Designing a nanobody against a Dyadobacter NTF2 family protein

The target is a nuclear transport factor 2 family protein from Dyadobacter: MIDMKQFSNEWIEAWNDHDIEKILSHYSEDIEFYSPIIKQLGTNSEGVIRDKNTLKDYFQKALGLYPDLFFNLHEILVGTESLILFYSSVNNKKSAEFMQFDQEGKINFVRAHYN

The starting nanobody, numbered sequentially along its chain: QVQLQESGGGLVQAGGSLRLSCAASGSISSLNLLDWDRQAPGKQRELVATINKGGRIIYADSVKGRFTISRDNAKNTVYLQMNSLKPEDTAVYYCNAFRASDIGDVTVYWGQGTQVTVSS

Modelled complex:
């Protein structure tokens, strides 16, 4: 059983440390990652990433684009083997991120939302 | 509006070197990220190297130690020095630039691509 609060804090900390390997350690090799930003960055036209190597490239671009990236966690909502994180960035940009977990406690599905 | 044009590609023997250049039609000093990516036939486009406005550089694991990204802001040019080339480096190489104001607010300037072919 995943401790959802601990997972969320560690995920936020990994991003705030800009630690690509620690960030990626939260994700399954079978990841399916949906985000409107994927299309913006030209990663692919579907707006989805389905392998961990492509996810690494996408996250590394984000860290390079936003060297001052810092997430403030506001709330989590717990579901069946799933979680929604509500957090903000440095510019008060709001994000809501749905995450689903596999049996090993790794994220295998994401739908990211932004205002 | 920034237009990007790569040059320096070609045919080279394994173990050889090439230097790619990416000429920009405007200033690159204000752009948030500059990168090189590549696409081999039948494969997904993949990151090769990035350099951001502050000088932070990231390389893909497959090229680390062999490739060097650099930029010359005075010439509005990005470079990729490719040493110890292998047949698996064969791809079209793209230079891209990114302007960002906020998460999710990114303008991308796409390069045209230059072919690199490494023969055994």
């Amino acid at each position: 059983m995943i401790d959802m609060k601990q997972f969320s804090n560690e995920w936020i900390e990994a991003w705030n440390d800009h630690d690509i390997e620690k960030i990626l350690s939260h994700y399954s090799e079978d990841i399916e990652f949906y985000s409107p930003i994927i299309k913006q960055l030209g990663t692919n036209s579907e707006g989805v990433i389905r392998d961990k190597n492509t996810l690494k490239d996408y996250f590394q671009k984000a860290l390079g684009l936003y060297p001052d990236l810092f997430f403030n966690l506001h709330e989590i909502l717990v579901g069946t083997e799933s979680l929604i994180l509500f957090y903000s960035s440095v510019n008060n940009k709001k994000s809501a991120e749905f995450m689903q977990f596999d049996q090993e406690g790794k994220i295998n599905f994401v739908r990211a939302h932004y205002n | 509006q920034v237009q990007l044009q790569e040059s320096g590609g070609g045919l080279v023997q394994a173990g050889g070197s090439l230097r790619l250049s990416c000429a920009a039609s405007g200033s690159i000093s204000s752009l948030n990220l500059l990168d090189w990516d590549r696409q081999a036939p039948g494969k997904q486009r993949e990151l090769v190297a990035t350099i951001n406005k502050g000088g932070r550089i990231i390389y893909a694991d497959s090229v680390k130690g062999r490739f060097t990204i650099s930029r010359d802001n005075a010439k509005n040019t990005v470079y990729l020095q490719m040493n110890s080339l292998k047949p698996e480096d064969t791809a079209v190489y793209y230079c891209n630039a990114f302007r960002a104001s906020d998460i999710g607010d990114v303008t991308v300037y796409w390069g045209q691509g230059t072919q690199v072919t490494v023969s055994s």

All structures and binding effects here are predicted by computation rather than measured in a laboratory.

Q: The binder's Ile58, in CDR2, rests against the target's Gln60. What does Ile58Lys do?

A: It ranks far worse than the starting design, our running best. No reliable complex is predicted, so new contacts cannot be read. A flexible, charged chain may be a poor replacement for a compact hydrophobic contact.

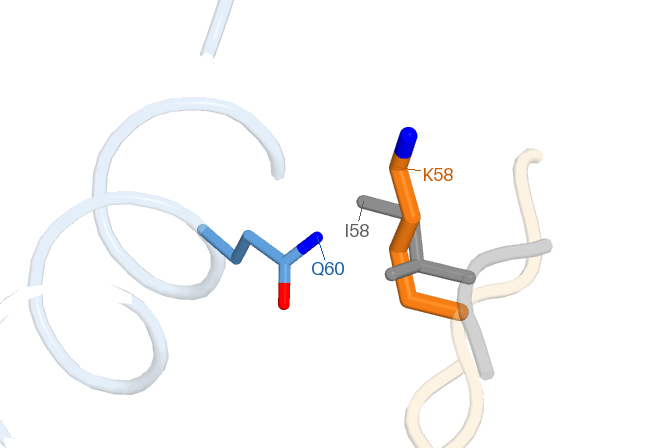
Ile58Lys beside the target's Gln60, with the old side chain in gray, the new one in orange and target residues in blue. Each close-up shows one of several predicted models, with close polar atoms joined by dashes; the text counts only contacts that most of the models share.

Q: Asp105, in the binder's CDR3, only grazes the target's Gln40. How does Asp105His fare?

A: It is predicted to be neutral and is not kept. Histidine brushes the target's Gln40, Tyr66, Lys93 and Asn115 without engaging any firmly, which probably explains why little changes.

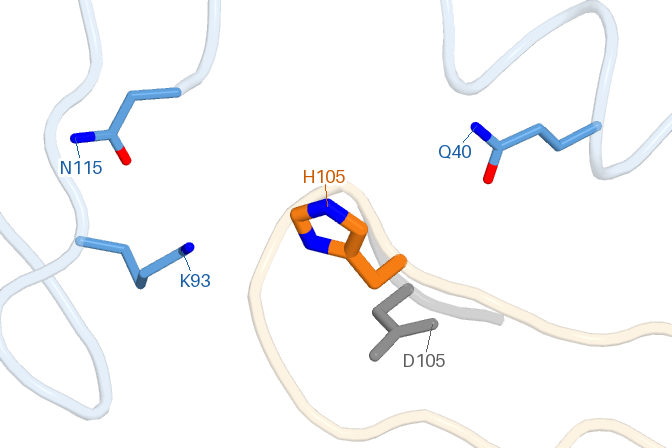
Asp105His with the target's Gln40, Lys93 and Asn115.

Q: The binder's Ile103, also in CDR3, lies against the target's Tyr66 and Tyr114. What about Ile103Tyr?

A: The mutant ranks about level, and the running best stands. Tyrosine gives up that packing but makes a backbone hydrogen bond to the target's Lys93. The binder's Asp102 and Gly104 lose backbone bonds to the target's Tyr66 and Gln40, respectively, while Gly104 gains one to Tyr66. Gains and losses appear to cancel.

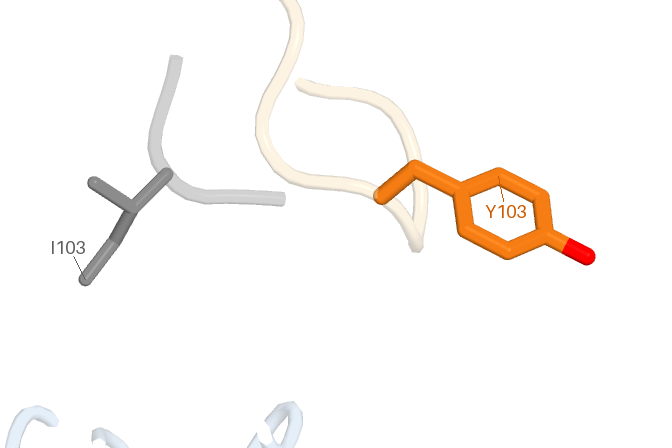
Ile103Tyr, with the old binder laid onto the new pose and no target residue near enough to draw.

Q: The binder's Asp102, in CDR3, hydrogen-bonds to the target's Asn91 and, through the backbone, to Tyr66. Does Asp102Glu matter?

A: It scores far below the running best. Glutamate loses both bonds, and the binder's Gly104 loses its bond to the target's Gln40. The charge is unchanged, so the extra methylene probably disturbs the loop's fit.

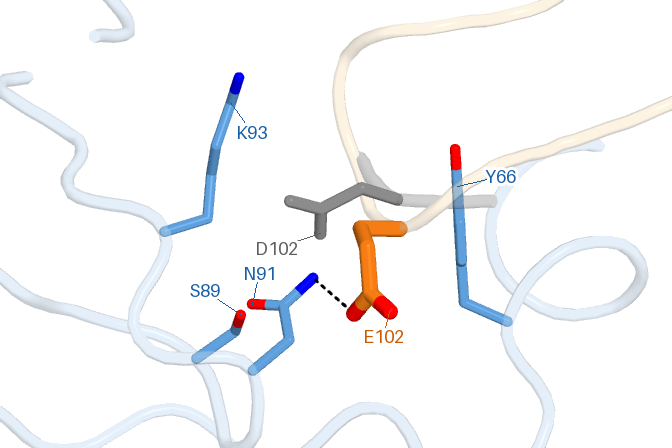
Asp102Glu with the target's Tyr66, Ser89, Asn91 and Lys93.

Q: Val106, in the binder's CDR3, contacts the target's Leu41. What follows from Val106Lys?

A: The substitution is predicted to be strongly deleterious, and no dependable pose emerges. A charge placed against a hydrophobic surface is likely to be costly.

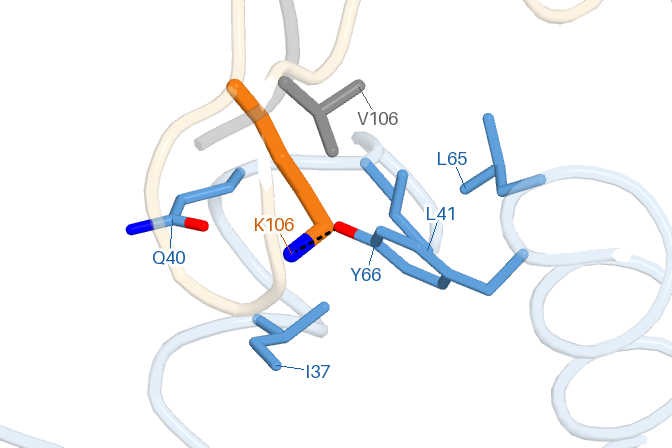
Val106Lys with the target's Ile37, Gln40, Leu41, Leu65 and Tyr66.

Q: The binder's Asn32, in CDR1, sits at the fringe of the target's Gly64 and Leu65. What happens with Asn32Tyr?

A: It ranks far worse, with no trustworthy docking. The faint original contacts do not explain this, though the ring might crowd the interface or reshape CDR1.

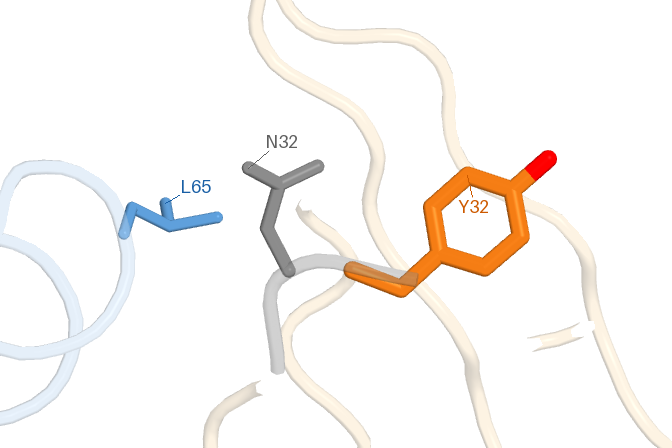
Asn32Tyr beside the target's Leu65.

Q: Now pair Asp102Glu with Asp105Glu. The first aspartate bonds to the target's Tyr66 and Asn91, and the second skims Gln40. Where does this mutant land?

A: It underperforms the running best in silico. Glu102 has only a backbone bond to the target's Asn91, and Glu105 stays peripheral. The binder's Ile103 leaves the target's Tyr66, and Gly104 again loses its bond to Gln40. The damage resembles that from Asp102Glu alone, although the drop is smaller.

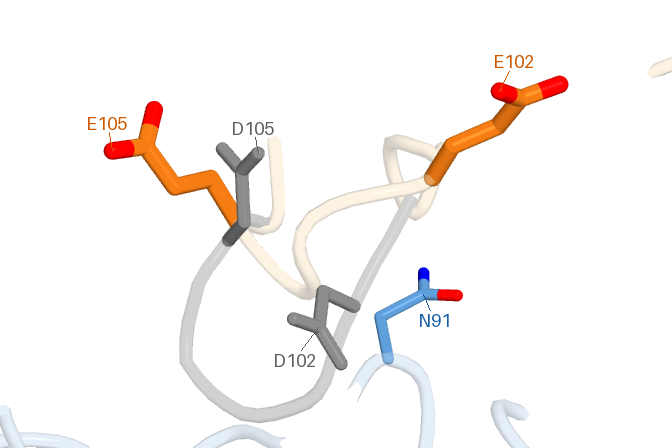
Asp102Glu and Asp105Glu near the target's Asn91, with the old binder laid onto the new pose.

Q: The binder's Leu33, in CDR1, nestles against the target's Lys61, Gly64 and Leu65. What if Leu33Phe accompanies Asp102Glu, at the position bonded to the target's Tyr66 and Asn91?

A: The pair ranks far worse and yields no convincing complex. Phenylalanine may be too bulky against this helix, but Asp102Glu causes a large drop by itself, so the ring cannot be judged separately.

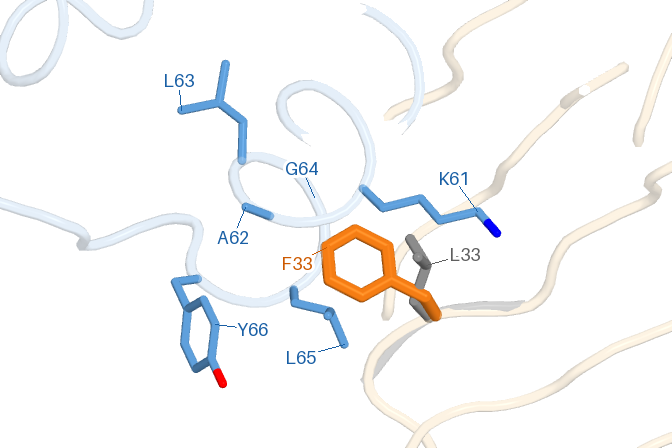
Leu33Phe, laid onto the earlier design's pose, with the target's Lys61, Gly64, Leu65 and Tyr66.

Q: Consider Asp102Gly with Ile103Leu. The aspartate bonds to the target's Tyr66 and Asn91, while the isoleucine meets Tyr66 and Tyr114. What is the result?

A: This mutant scores above the running best and replaces it. Gly102 retains the backbone bond to Tyr66, Leu103 adds the target's Ile37 to its partners, and the binder's Asp105 forms a salt bridge with the target's Lys93. The framework loses hydrogen bonds to the target's Thr54 and Asp57. Glycine may let the loop settle while leucine fills more hydrophobic space, but neither can be credited alone.

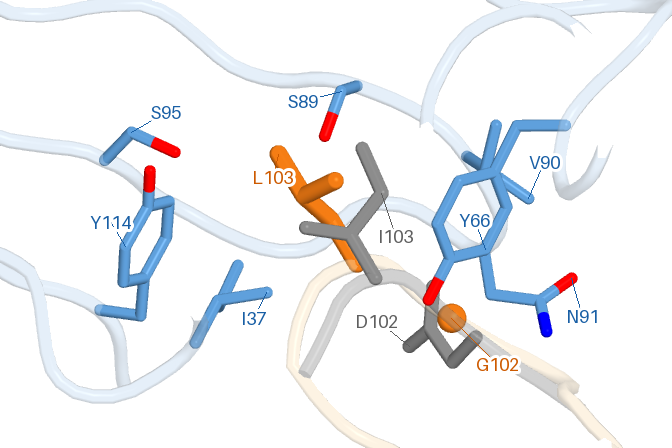
Asp102Gly and Ile103Leu with the target's Ile37, Tyr66, Asn91 and Tyr114.

Q: In that design, the binder's Val106 touches the target's Leu41 and Leu65. How does Val106Ile compare?

A: It is predicted to be beneficial and joins the running best. Isoleucine meets the same two leucines, and its extra carbon probably fills the space more snugly. Unlike lysine, it keeps the contact nonpolar.

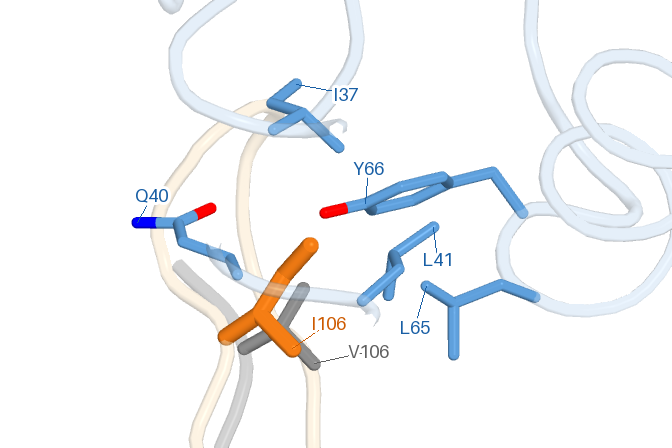
Val106Ile with the target's Ile37, Gln40, Leu41, Leu65 and Tyr66.

Q: Val108, in the binder's CDR3, hardly reaches the target's Gln40. What comes of Val108Pro?

A: It ranks better and is carried forward. Proline itself remains marginal to the interface, but the binder's Ile106 now also contacts the target's Ile37 and Gln40, and the framework's Trp110 reaches Gln40. Proline restricts the backbone, so it may hold its neighbors in place.

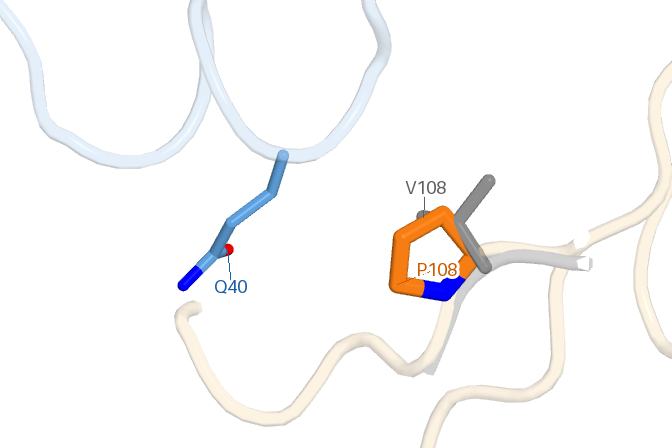
Val108Pro beside the target's Gln40.

Q: In CDR3, the binder's Phe98 leans on the target's Leu41 and Lys61, while Ile106 touches Ile37, Gln40, Leu41, Leu65 and Tyr66. What do Phe98Trp and Ile106Pro do together?

A: They score far below the running best. Tryptophan adds the target's Leu65, but proline retains only Ile37 and Leu65. The binder's Leu103 loses packing and Gly104 loses its bond to the target's Gln40, despite new polar contacts in the framework. CDR3 seems to fit less well, and either substitution could be responsible.

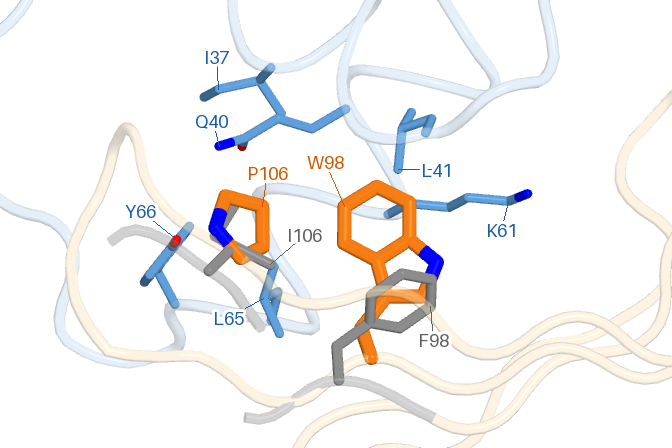
Phe98Trp and Ile106Pro with the target's Ile37, Leu41, Lys61 and Leu65.

Q: Suppose Ile106Pro, at that same hydrophobic site, comes with Gly102Tyr, where glycine makes a backbone bond to the target's Tyr66. What then?

A: The combination is expected to hurt. The new tyrosine lies against the target's Tyr66, Val90 and Asn91 and hydrogen-bonds to Asp68. However, position 106 loses the target's Gln40 and Tyr66, and the binder's Leu103 loses Ile37 and Tyr66. The added contacts apparently fail to make up for this, though the two effects cannot be separated.

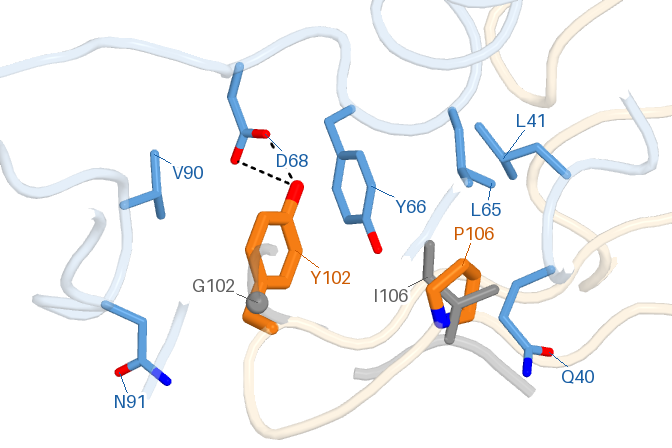
Gly102Tyr and Ile106Pro with the target's Leu41, Leu65, Tyr66, Asp68 and Asn91.

Q: Return to the binder's Leu33, against the target's Lys61, Gly64 and Leu65. How does Leu33Ile rank?

A: It ranks worse. Isoleucine keeps all three partners, so local contacts do not explain the drop. Farther away, CDR3 gains backbone bonds, but Leu103 loses the target's Ile37, Leu69 and Phe71. Branching nearer the backbone may shift how the nanobody sits.

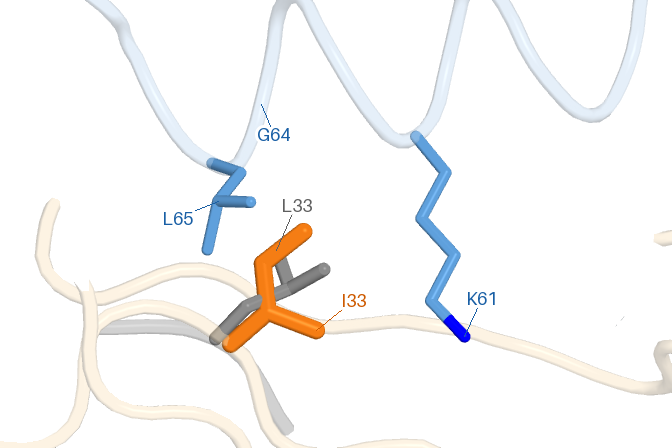
Leu33Ile with the target's Lys61, Gly64 and Leu65.

Q: The binder's Asn52, in CDR2, hydrogen-bonds to the backbone of the target's Gly64. What is the effect of Asn52Asp?

A: The mutant underperforms in silico. Aspartate still touches Gly64, but the bond is gone, and the binder's Phe98 and Leu103 lose some packing. Asparagine's amide can donate a hydrogen bond to a backbone carbonyl and a carboxylate cannot, which likely accounts for the drop.

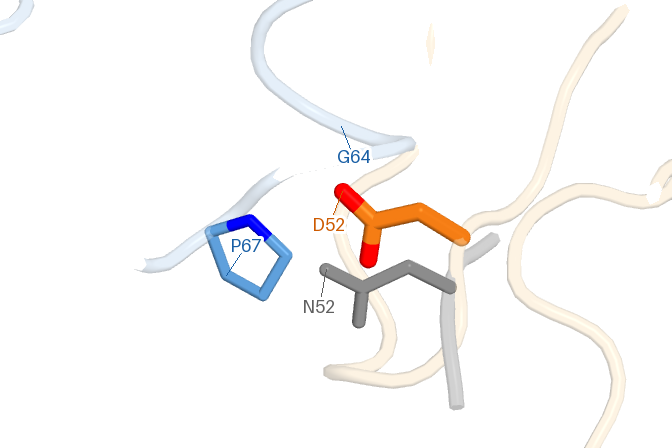
Asn52Asp with the target's Gly64 and Pro67.

Q: The binder's Gly102 holds the target's Tyr66 through a backbone bond. What does Gly102Met do?

A: It is predicted to be strongly deleterious. The bond survives and a framework salt bridge appears, but the binder's Phe98, Ala100 and Leu103 lose the target's Lys61, Leu65 and Leu69, respectively. As with glutamate, and perhaps tyrosine, a larger side chain here seems to unsettle the neighboring residues.

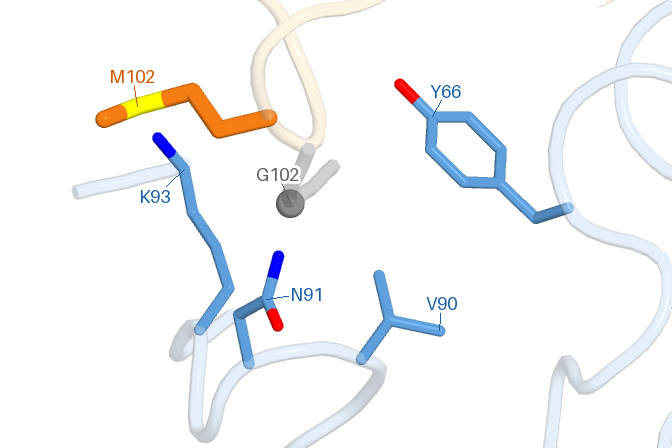
Gly102Met with the target's Tyr66, Val90, Asn91 and Lys93.

The best design overall carries Asp102Gly, Ile103Leu, Val106Ile and Val108Pro. It ranks far better than the start, and its interface is predicted with confidence.

Its sequence is: QVQLQESGGGLVQAGGSLRLSCAASGSISSLNLLDWDRQAPGKQRELVATINKGGRIIYADSVKGRFTISRDNAKNTVYLQMNSLKPEDTAVYYCNAFRASGLGDITPYWGQGTQVTVSS

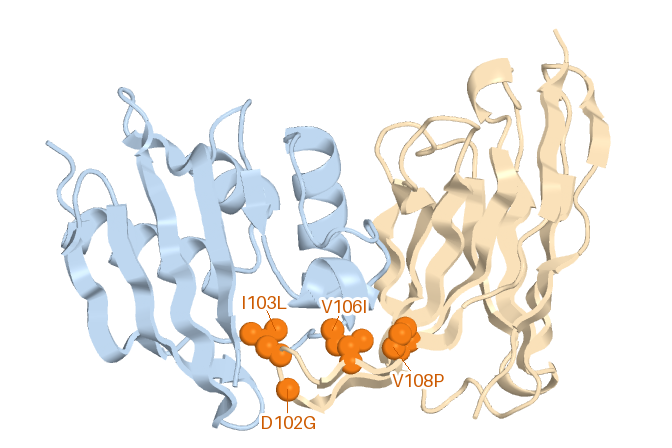
The final complex, with the target in pale blue, the binder in pale orange and side chains that differ from the start as orange spheres.

For this target, the predictions favor aliphatic side chains in CDR3. The binder's Leu103 sits among the target's Ile37, Tyr66, Leu69, Phe71 and Tyr114, while Ile106 covers Ile37, Gln40, Leu41, Leu65 and Tyr66. Around them, the favored loop has glycine at 102, proline at 108 and backbone bonds to the target's Tyr66, Lys93 and Gln40.

Along the target's helix from Lys56 to Leu65, the predictions favor keeping the binder's Leu33 and Ile58 for packing and Asn52 as a hydrogen bond donor. The binder's Phe98 also stays, against the target's Leu41 and Lys61. Its Asp35, Asp61 and Asp105 pair with the target's Lys61, Lys56 and Lys93, respectively, though only position 105 is varied, with histidine neutral before that salt bridge forms.

The predictions disfavor lysine at binder positions 58 and 106, tyrosine at 32, isoleucine at 33, aspartate at 52 and long side chains at 102. Proline at 106 and larger rings at 33 and 98 are also suspect, although they appear only alongside other substitutions.